The target was Sm protein F from Vairimorpha: MNTVQTENPKQFLNRLINKKIRIFLKWGQYYEGVLIEFDKYFNFVLSECKEYDNEFINEMGSIFIRCNNVKTVQEILDL

The starting antibody Fv, numbered sequentially along each chain, was: VH: EVQLQQSGAELVKAGASVKLSCPASGLTDNALPWHWVKQRPEQGLEWIGRILPVLDIAKFDPKFQGKATITADTSSNTAYLQLSSLTSEDTAVYYCARDYNTYIAYWGQGTTLTVSS VL: DIQMTQSSSSFSVSLGDRVTITCKATEDTNNFLAWYQQKPGSAPRLLISGGSRLATGVPSRFSGSGSGKDYTLSITSLQTEDVATYYCQQSYKLPVTFGGGTKLEIK

Structure prediction before any mutation:
């Protein structure tokens, strides 16, 4: 009987396929977009992306984000 | 303007393999999926699979596992569909297609494959 | 797999009619639902994305509605060029699946 389980990174990301997420880069900028796919190295493809540095900068369409640039990944909840 | 210009019609003997190509022009985005879709004469649309070209991840409908291989060449903006061990059931029009955002938006004109005995 | 069922395989219609085509999914598609028009000898054409967003260049007489498992494509004041086969499609979960199609035919 399990009362609490933590997700490993792969389980976390699999659950977020086709959901809106936020990816913070190591230098402080972040993207918000729909997670299309990720690979075993945790490189990402997002679509419908917006770029932020504290405030909105630009719409980016789709982007490929290398794992080396990623600091954190967050789920965006709409409610 | 995005255009997908598929390779021409093929007549191929049963048991052979074929490789269809789908060069694209006008793409502003090279990371989103390519799709291949099958349509048998007077039938509906069947999704074969997709590839994300930069990640190099191909995924297929289970019905096409072992039948179809999808590859892409990012330097030429071209996707490929290879079909092996052809039978009469493979006679169809094959469409390549490309996502815009999260949905399939750009379609090639289709390639007719006829498999003869 | 998410199965997509369109309620009718064909409709007999008259010019000027209001036509409604329904699509039911076996699981919630979370609005990853598109509608396509296909004429004989041609590739499918995107009409509606996200369940309700009209694609560029598509006449405003087309509209999409619905959410979750149940989606509807509506055509107001049917025109001759609207005679075609219409497919719904979900892309929320792989494999991507299409409905069986609904063909419009003039009476």
């Amino acid at each position: 009987m399990n009362t609490v389980q933590t997700e490993n990174p792969k389980q976390f990301l699999n659950r977020l396929i086709n959901k809106k997420i936020r990816i913070f880069l190591k230098w402080g900028q972040y993207y918000e977009g729909v997670l299309i796919e990720f690979d075993k190295y945790f490189n990402f493809v997002l679509s419908e992306c917006k770029e932020y540095d504290n405030e909105f900068i630009n719409e980016m369409g789709s982007i490929f984000i290398r794992c080396n640039n990623v600091k954190t990944v967050q789920e965006i909840l709409d409610l | 303007e995005v255009q997908l210009q598929q390779s021409g019609a093929e007549l191929v003997k049963a048991g052979a393999s074929v490789k269809l190509s789908c060069p694209a022009s006008g793409l502003t985005d090279n990371a989103l999926p390519w799709h291949w879709v099958k349509q048998r004469p007077e039938q509906g649309l069947e999704w074969i699979g997709r590839i994300l070209p930069v990640l190099d991840i191909a995924k297929f409908d289970p019905k096409f596992q072992g039948k179809a291989t999808i590859t892409a060449d990012t330097s030429s903006n071209t996707a490929y569909l290879q079909l092996s061990s052809l039978t009469s059931e493979d006679t169809a029009v094959y469409y390549c297609a490309r996502d815009y955002n999260t949905y399939i938006a750009y379609w090639g004109q289709g390639t007719t494959l006829t498999v003869s005995s | 797999d998410i199965q997509m069922t369109q309620s009718s395989s064909s409709f007999s219609v008259s010019l000027g009619d209001r036509v409604t085509i329904t699509c039911k999914a076996t699981e919630d598609t979370n609005n990853f639902l598109a509608w396509y028009q296909q004429k004989p000898g041609s590739a499918p054409r995107l009409l509606i994305s996200g369940g309700s967003r009209l694609a560029t260049g598509v006449p405003s007489r087309f509209s999409g509605s619905g959410s979750g498992k149940d989606y509807t494509l509506s055509i107001t004041s049917l025109q001759t060029e609207d005679v075609a086969t219409y497919y719904c499609q979900q892309s929320y979960k792989l494999p991507v699946t299409f409905g069986g199609g609904t063909k419009l035919e003039i009476k």

All structures and outcomes here are computed predictions, and none has been checked by experiment.

The first design changed heavy L to N at position 55, I to K at 57 and K to H at 59, plus light F to L at 32. Heavy L55 had lain against target E37, F38, D39, N43, V45 and F64, heavy I57 against E37 and D39, and heavy K59 had paired with E37. Light F32 had touched target N18. Predicted binding was severely impaired, and the start remained the working design. No reliable pose emerged, perhaps because polar residues had replaced well-packed hydrophobic ones.

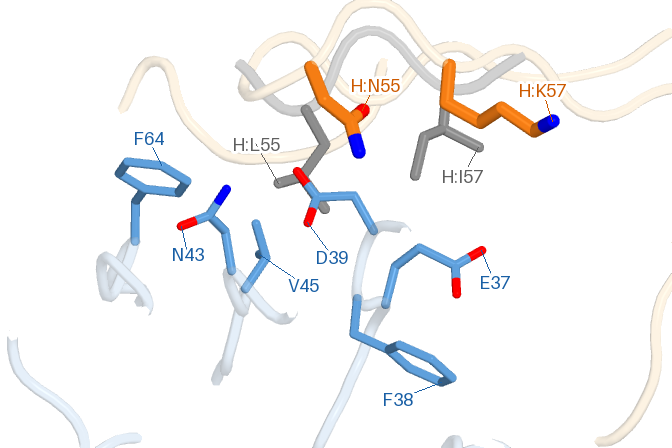
Heavy L to N at 55 and I to K at 57 are overlaid on the earlier pose near target E37, D39 and F64, with old side chains gray, new ones orange and the target blue. Each close-up shows one of several predicted models, with close polar atoms joined by dashes; the text follows the consensus of the predictions, so the two can differ.

The second design changed heavy D to E at position 29, L to E at 32, R to N at 50 and L to M at 55. The first two had contacted target S62, heavy R50 had formed a salt bridge with target E37, and heavy L55 had covered the patch around target V45. The modelled complex formed far less readily, and the mutations were dropped. Its pose was uncertain, but trading positive charge for negative plausibly suited this acidic surface poorly.

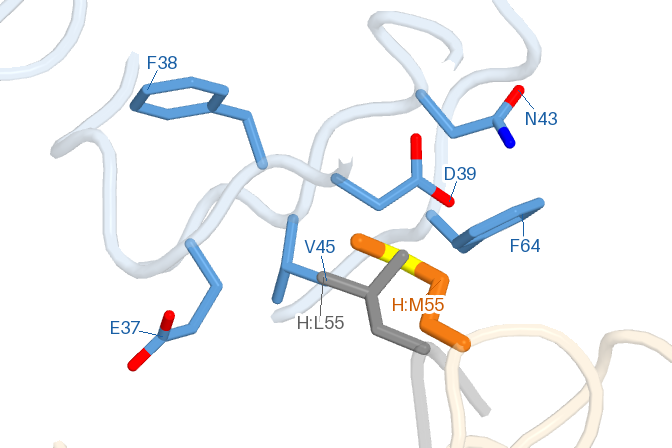
Heavy L to M at 55 is shown with target E37, F38, V45 and F64.

Next came heavy V to I at position 54, which rested on target F64. The model left the interface about as strong, so valine stayed. Isoleucine still met F64, while heavy P33 and L55 lost touch with target I36 and N43, respectively. The extra carbon apparently offered no net benefit.

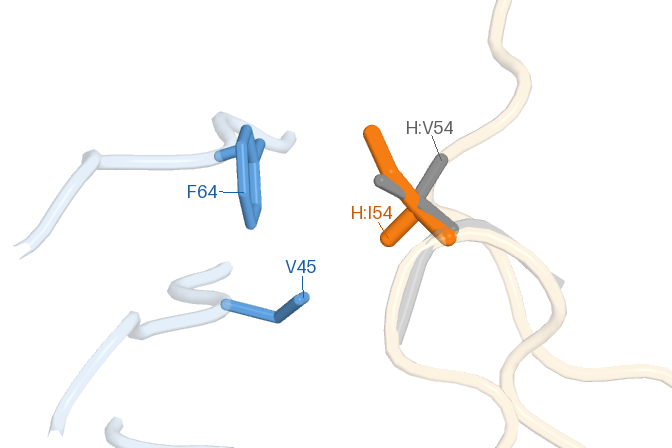
Heavy V to I at 54 is shown with target V45 and F64.

Heavy L to V at position 32 shortened a side chain that had leaned on target S62. The predicted effect on binding was positive, and this became the working design. Valine only grazed S62, heavy A31 took up that contact, and heavy D29 lost its hydrogen bond there. Contacts with target I36 and N43 also lapsed. The smaller residue may have let the loop settle differently, though the contacts did not explain the gain.

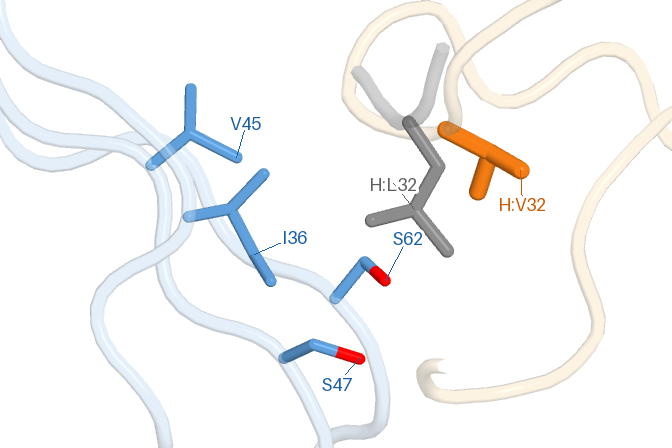
Heavy L to V at 32 is shown with target I36, V45 and S62.

Heavy P to L at position 33 replaced a residue that now had no steady contact. Predicted affinity increased, and the mutation was carried forward. Leucine made no steady contact either, but heavy V32 reached target V45, heavy T102 shifted from target V34 to I36, and light R53 paired with target E48. A few other contacts faded, so the benefit probably came from an indirect rearrangement.

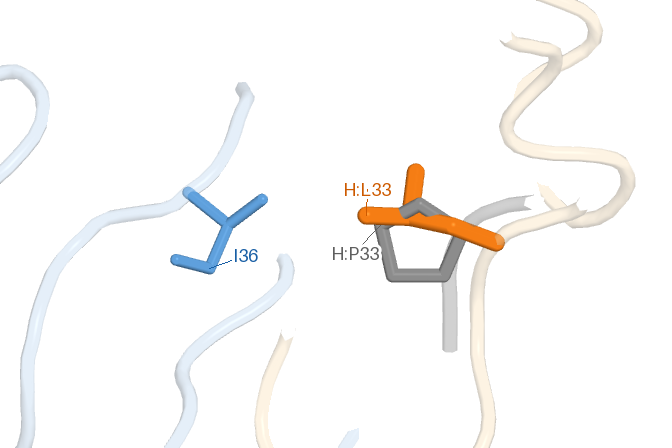
Heavy P to L at 33 is shown with target I36.

Heavy N to D at position 30 altered a side chain that had hydrogen-bonded to the backbone of target S62. The complex was likely looser than with the working design, so asparagine stayed. Aspartate bonded to S62 through its own backbone instead. Its side chain cannot donate a hydrogen bond as an amide can, which may explain the loss.

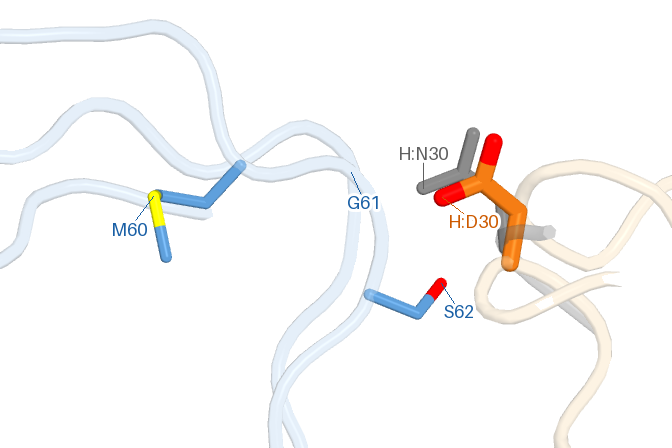
Heavy N to D at 30 is shown with target M60, G61 and S62.

The next design combined heavy N to Y at position 101 and T to V at 102 with light F to S at 32 and S to R at 91. The heavy residues had touched target E48 and I36, respectively. Light F32 had covered target N18 and V34, and light S91 had brushed N18. Predicted engagement was greatly impaired, and all were discarded. Heavy Y101 and light R91 made backbone hydrogen bonds, but light S32 lost contact and light Y92 lost its packing on target N18 and bond to K19. Weakened aromatic packing may have outweighed the gains.

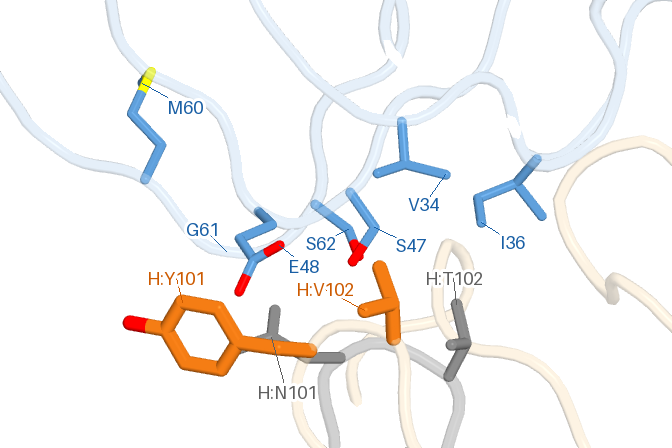
Heavy N to Y at 101 and T to V at 102 are shown with target V34, I36, S47 and E48.

Another design changed heavy V to D at position 32, W to F at 34 and N to D at 101, plus light G to A at 51. Heavy V32 had touched target V45 and S62, and heavy N101 target E48, while the others had no steady contact. The modelled complex formed far less readily, and the design was set aside. No dependable pose was found. Aspartates beside hydrophobic V45 and acidic E48 were plausible liabilities.

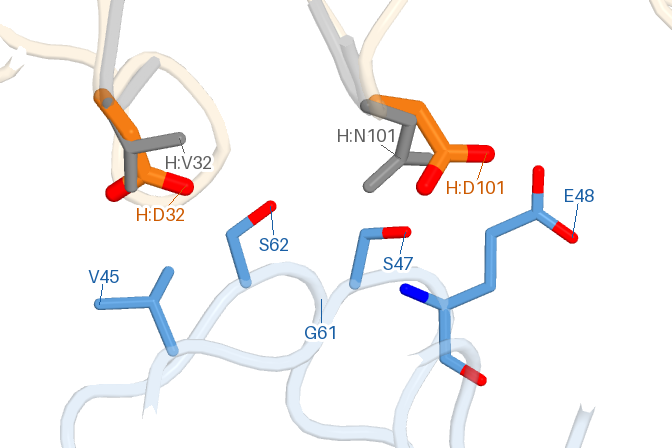
Heavy V to D at 32 and N to D at 101 are overlaid on the earlier pose near target V45, E48 and S62.

Heavy V to I at position 54, still against target F64, was then tried in the updated working design. The model again gave a similarly strong interface, and valine was retained. Isoleucine kept the contact and heavy K59 added packing on target E37, suggesting that either branched residue served here.

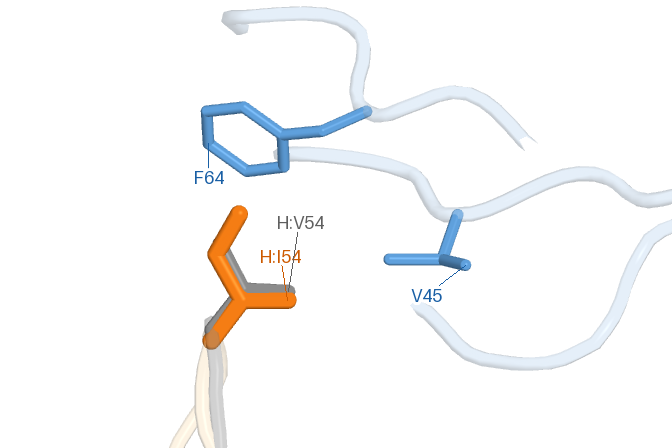
Heavy V to I at 54 is shown beside target V45 and F64.

Heavy N to R at position 101 came with light F to W at 32, S to T at 91 and Y to F at 92. Heavy N101 had touched target E48, all the light residues had been at target N18, and light F32 and Y92 had also reached target V34 and K19, respectively. The predicted effect was negative, and none was kept. Heavy R101 lay against E48 without a salt bridge, and light W32 preserved the old contacts. Light F92, lacking a hydroxyl, lost the K19 hydrogen bond, and light R53 parted from E48. Either loss may have contributed.

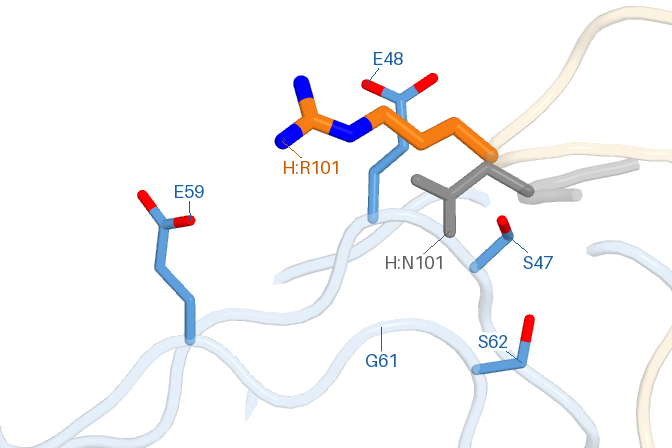
Heavy N to R at 101 is shown with target S47, E48 and E59.

Heavy L to M at position 52 replaced a residue lying on target E37 and V45. Predicted affinity decreased, so leucine stayed. Methionine kept both contacts and added target I36, while heavy V32 lost target V45 and heavy A31 gained target S62 and I63. Extra contacts did not ensure a better design, and the compact leucine may simply have fitted better.

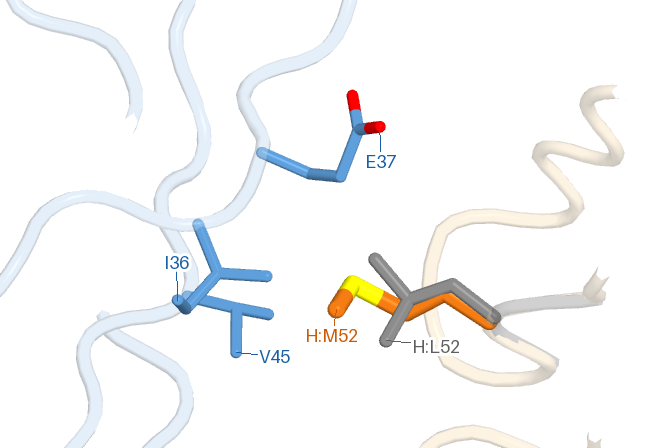
Heavy L to M at 52 is shown with target I36, E37 and V45.

The following design changed heavy N to L at position 30 and L to I at 55, with light F to N at 32 and Y to R at 92. These had engaged, in order, the target's S62 backbone, the V45 patch, N18 and V34, and N18 and K19. The complex was likely far looser, and the working design stood. Heavy L30 and light N32 made no steady contact, heavy I55 missed V45, and light R92 put a positive charge near target K19. Lost packing and repulsion probably compounded each other.

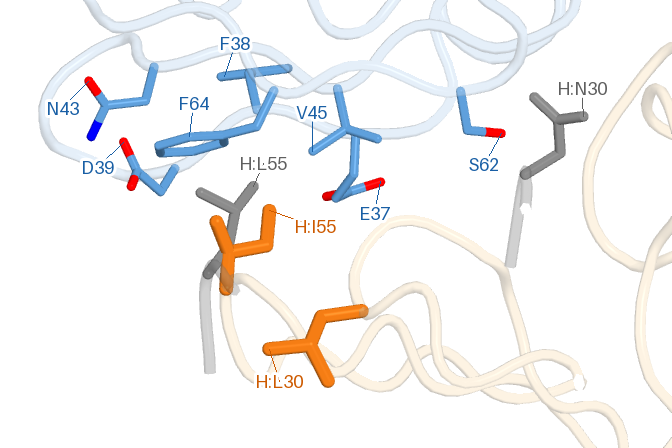
Heavy L to I at 55 and N to L at 30 are shown with target V45, S62 and F64.

Heavy L to M at position 55 returned alongside light R to K at 53, S to F at 91 and V to L at 96. Heavy L55 had covered the target's V45 patch, light R53 had paired with target E48, light S91 had skimmed target N18, and light V96 had made no steady contact. Predicted engagement was enhanced, and all were carried forward. The flexible methionine extended its reach to target N43 and F44. Light F91 bonded through its backbone to N18, and heavy R50 gained hydrogen bonds to N18 and the target's I36 backbone. These gains may have offset losses that included the E48 salt bridge, though no mutation could be credited alone.

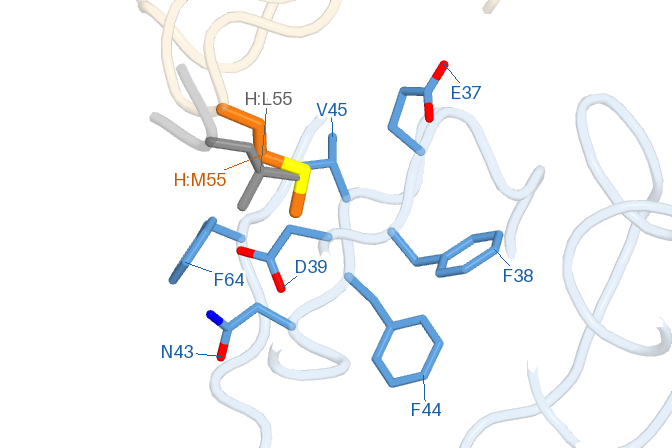
Heavy L to M at 55 is shown with target N43, F44, V45 and F64.

The next design changed heavy R to Y at position 50, L to K at 52, I to L at 57 and K to R at 59. All had contacted target E37, heavy R50 and K59 through salt bridges, and R50 had also bonded to target N18 and I36. The modelled complex formed far less readily, and the mutations were rejected. No trustworthy pose remained. Removing the arginine's bonds and placing lysine by target V45 were plausible causes.

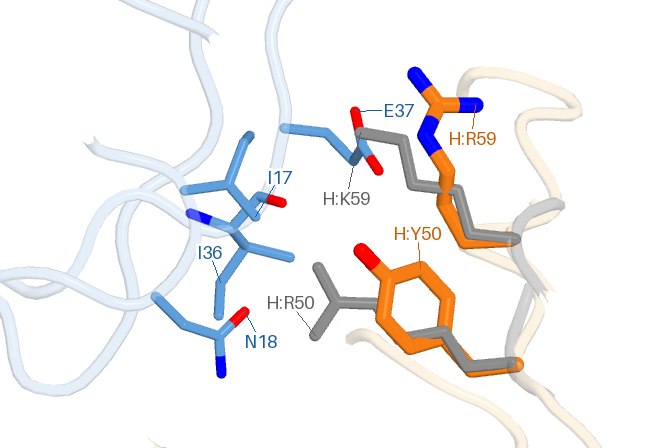
Heavy R to Y at 50 and K to R at 59 are overlaid on the earlier pose near target N18, I36 and E37.

Heavy T to S at position 28 trimmed a residue with no steady target contact. The model said this weakened the interface, and threonine stayed. Serine made no steady contact either, leaving the result unexplained by the contacts.

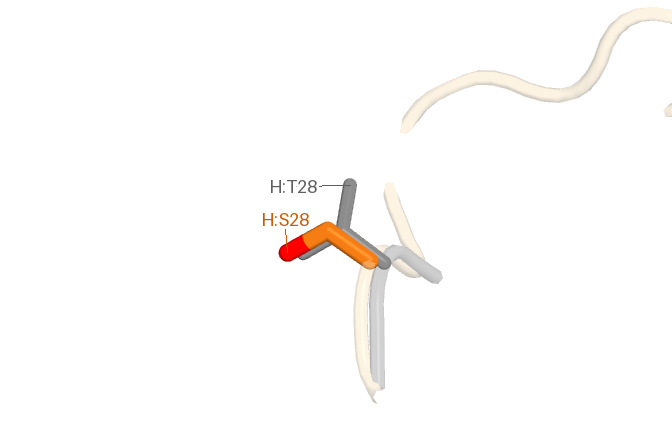
Heavy T to S at 28 is shown with no target residue close enough to draw.

Heavy A to V at position 31 and L back to P at 33 were joined by light T to V at 29 and K to Q at 93. Heavy A31 had grazed target V45 and S62, heavy L33 had by now settled on target I36, light T29 had no steady contact, and light K93 had brushed target K19. The predicted effect was positive, giving a new working design. Heavy V31 rested against S62, heavy P33 kept I36, and light Q93 skimmed target N18 and K19. Fuller packing and one less positive charge near K19 may both have helped.

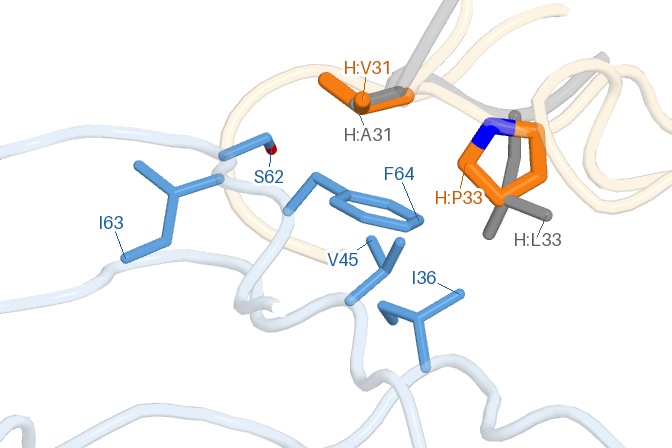
Heavy A to V at 31 and L to P at 33 are shown with target I36, V45 and S62.

Heavy V to A at position 31 then reversed just the mutation at target S62. Predicted affinity fell sharply, so valine was kept. Alanine again only grazed target V45 and S62. This isolated the valine's value in this design, which probably came from its methyl groups filling space that alanine left open.

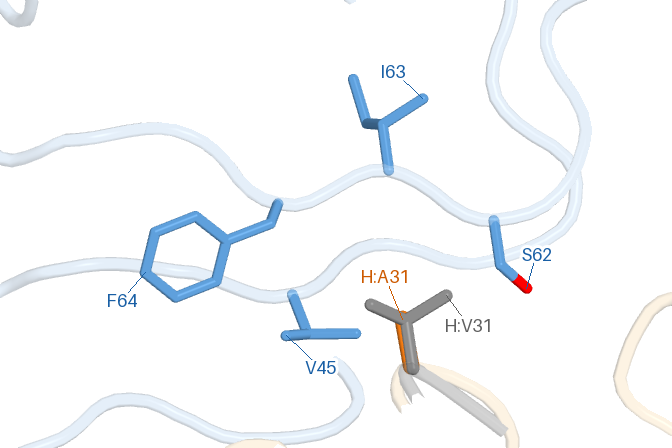
Heavy V to A at 31 is shown with target V45, S62, I63 and F64.

Heavy T to D at position 102 came with light F to P at 32, Y to V at 92 and L to I at 94. Heavy T102 had touched target V34 and hydrogen-bonded to S47 and E48, while the light residues had rested on target V34, K19 and I17, respectively. The complex was likely far looser, and the design was dropped. Its pose could not be placed reliably. A carboxylate near E48 and the loss of aromatic rings were reasonable suspects.

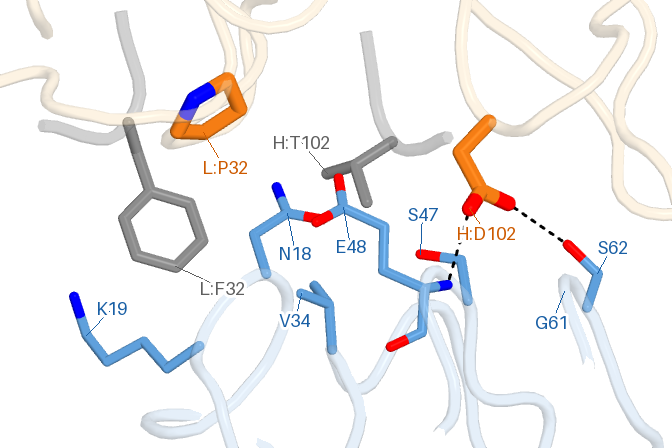
Heavy T to D at 102 and light F to P at 32 are shown with target V34, S47 and E48.

The best design overall was therefore the one that introduced heavy V31. It also differed from the start at heavy V32 and M55 and light V29, K53, F91, Q93 and L96. Its interface was modelled with confidence, and its predicted binding far exceeded the start's. Its sequence was: VH: EVQLQQSGAELVKAGASVKLSCPASGLTDNVVPWHWVKQRPEQGLEWIGRILPVMDIAKFDPKFQGKATITADTSSNTAYLQLSSLTSEDTAVYYCARDYNTYIAYWGQGTTLTVSS VL: DIQMTQSSSSFSVSLGDRVTITCKATEDVNNFLAWYQQKPGSAPRLLISGGSKLATGVPSRFSGSGSGKDYTLSITSLQTEDVATYYCQQFYQLPLTFGGGTKLEIK

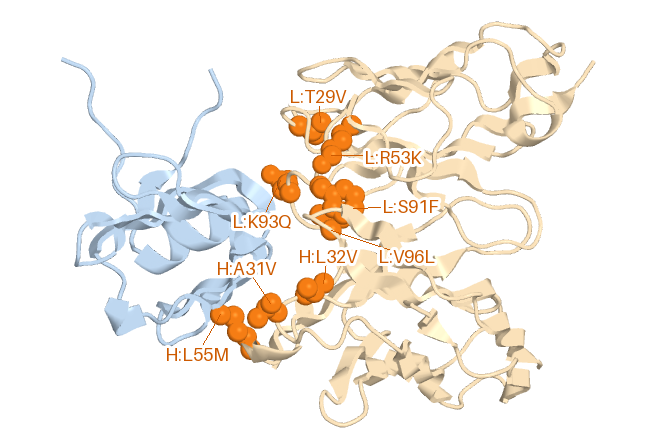
The final complex is shown with the target pale blue, the binder pale orange and side chains that differ from the start as orange spheres.

The predictions favored hydrophobic cover over the target's surface from I36 to V45 and at F64, supplied by proline at heavy 33, leucine at 52, valine or isoleucine at 54, isoleucine at 57 and methionine at 55. Near target S62, they favored valine over alanine at heavy 31, valine over leucine at 32 and asparagine over aspartate at 30. The best design also placed lysine at heavy 59 against target E37, arginine at heavy 50 to bond with target N18 and I36, and neutral polar residues at heavy 101 and 102 beside target E48. Aromatics at light 32, 91 and 92, with leucine at light 94, met target V34 and I17 to K19.

The predictions disfavored methionine at heavy 52 and serine at heavy 28. On weaker evidence from combined mutations, they also argued against acidic residues near target V45 or E48, positive charge beside target K19, and replacing heavy R50 or the aromatic rings at light 32 and 92.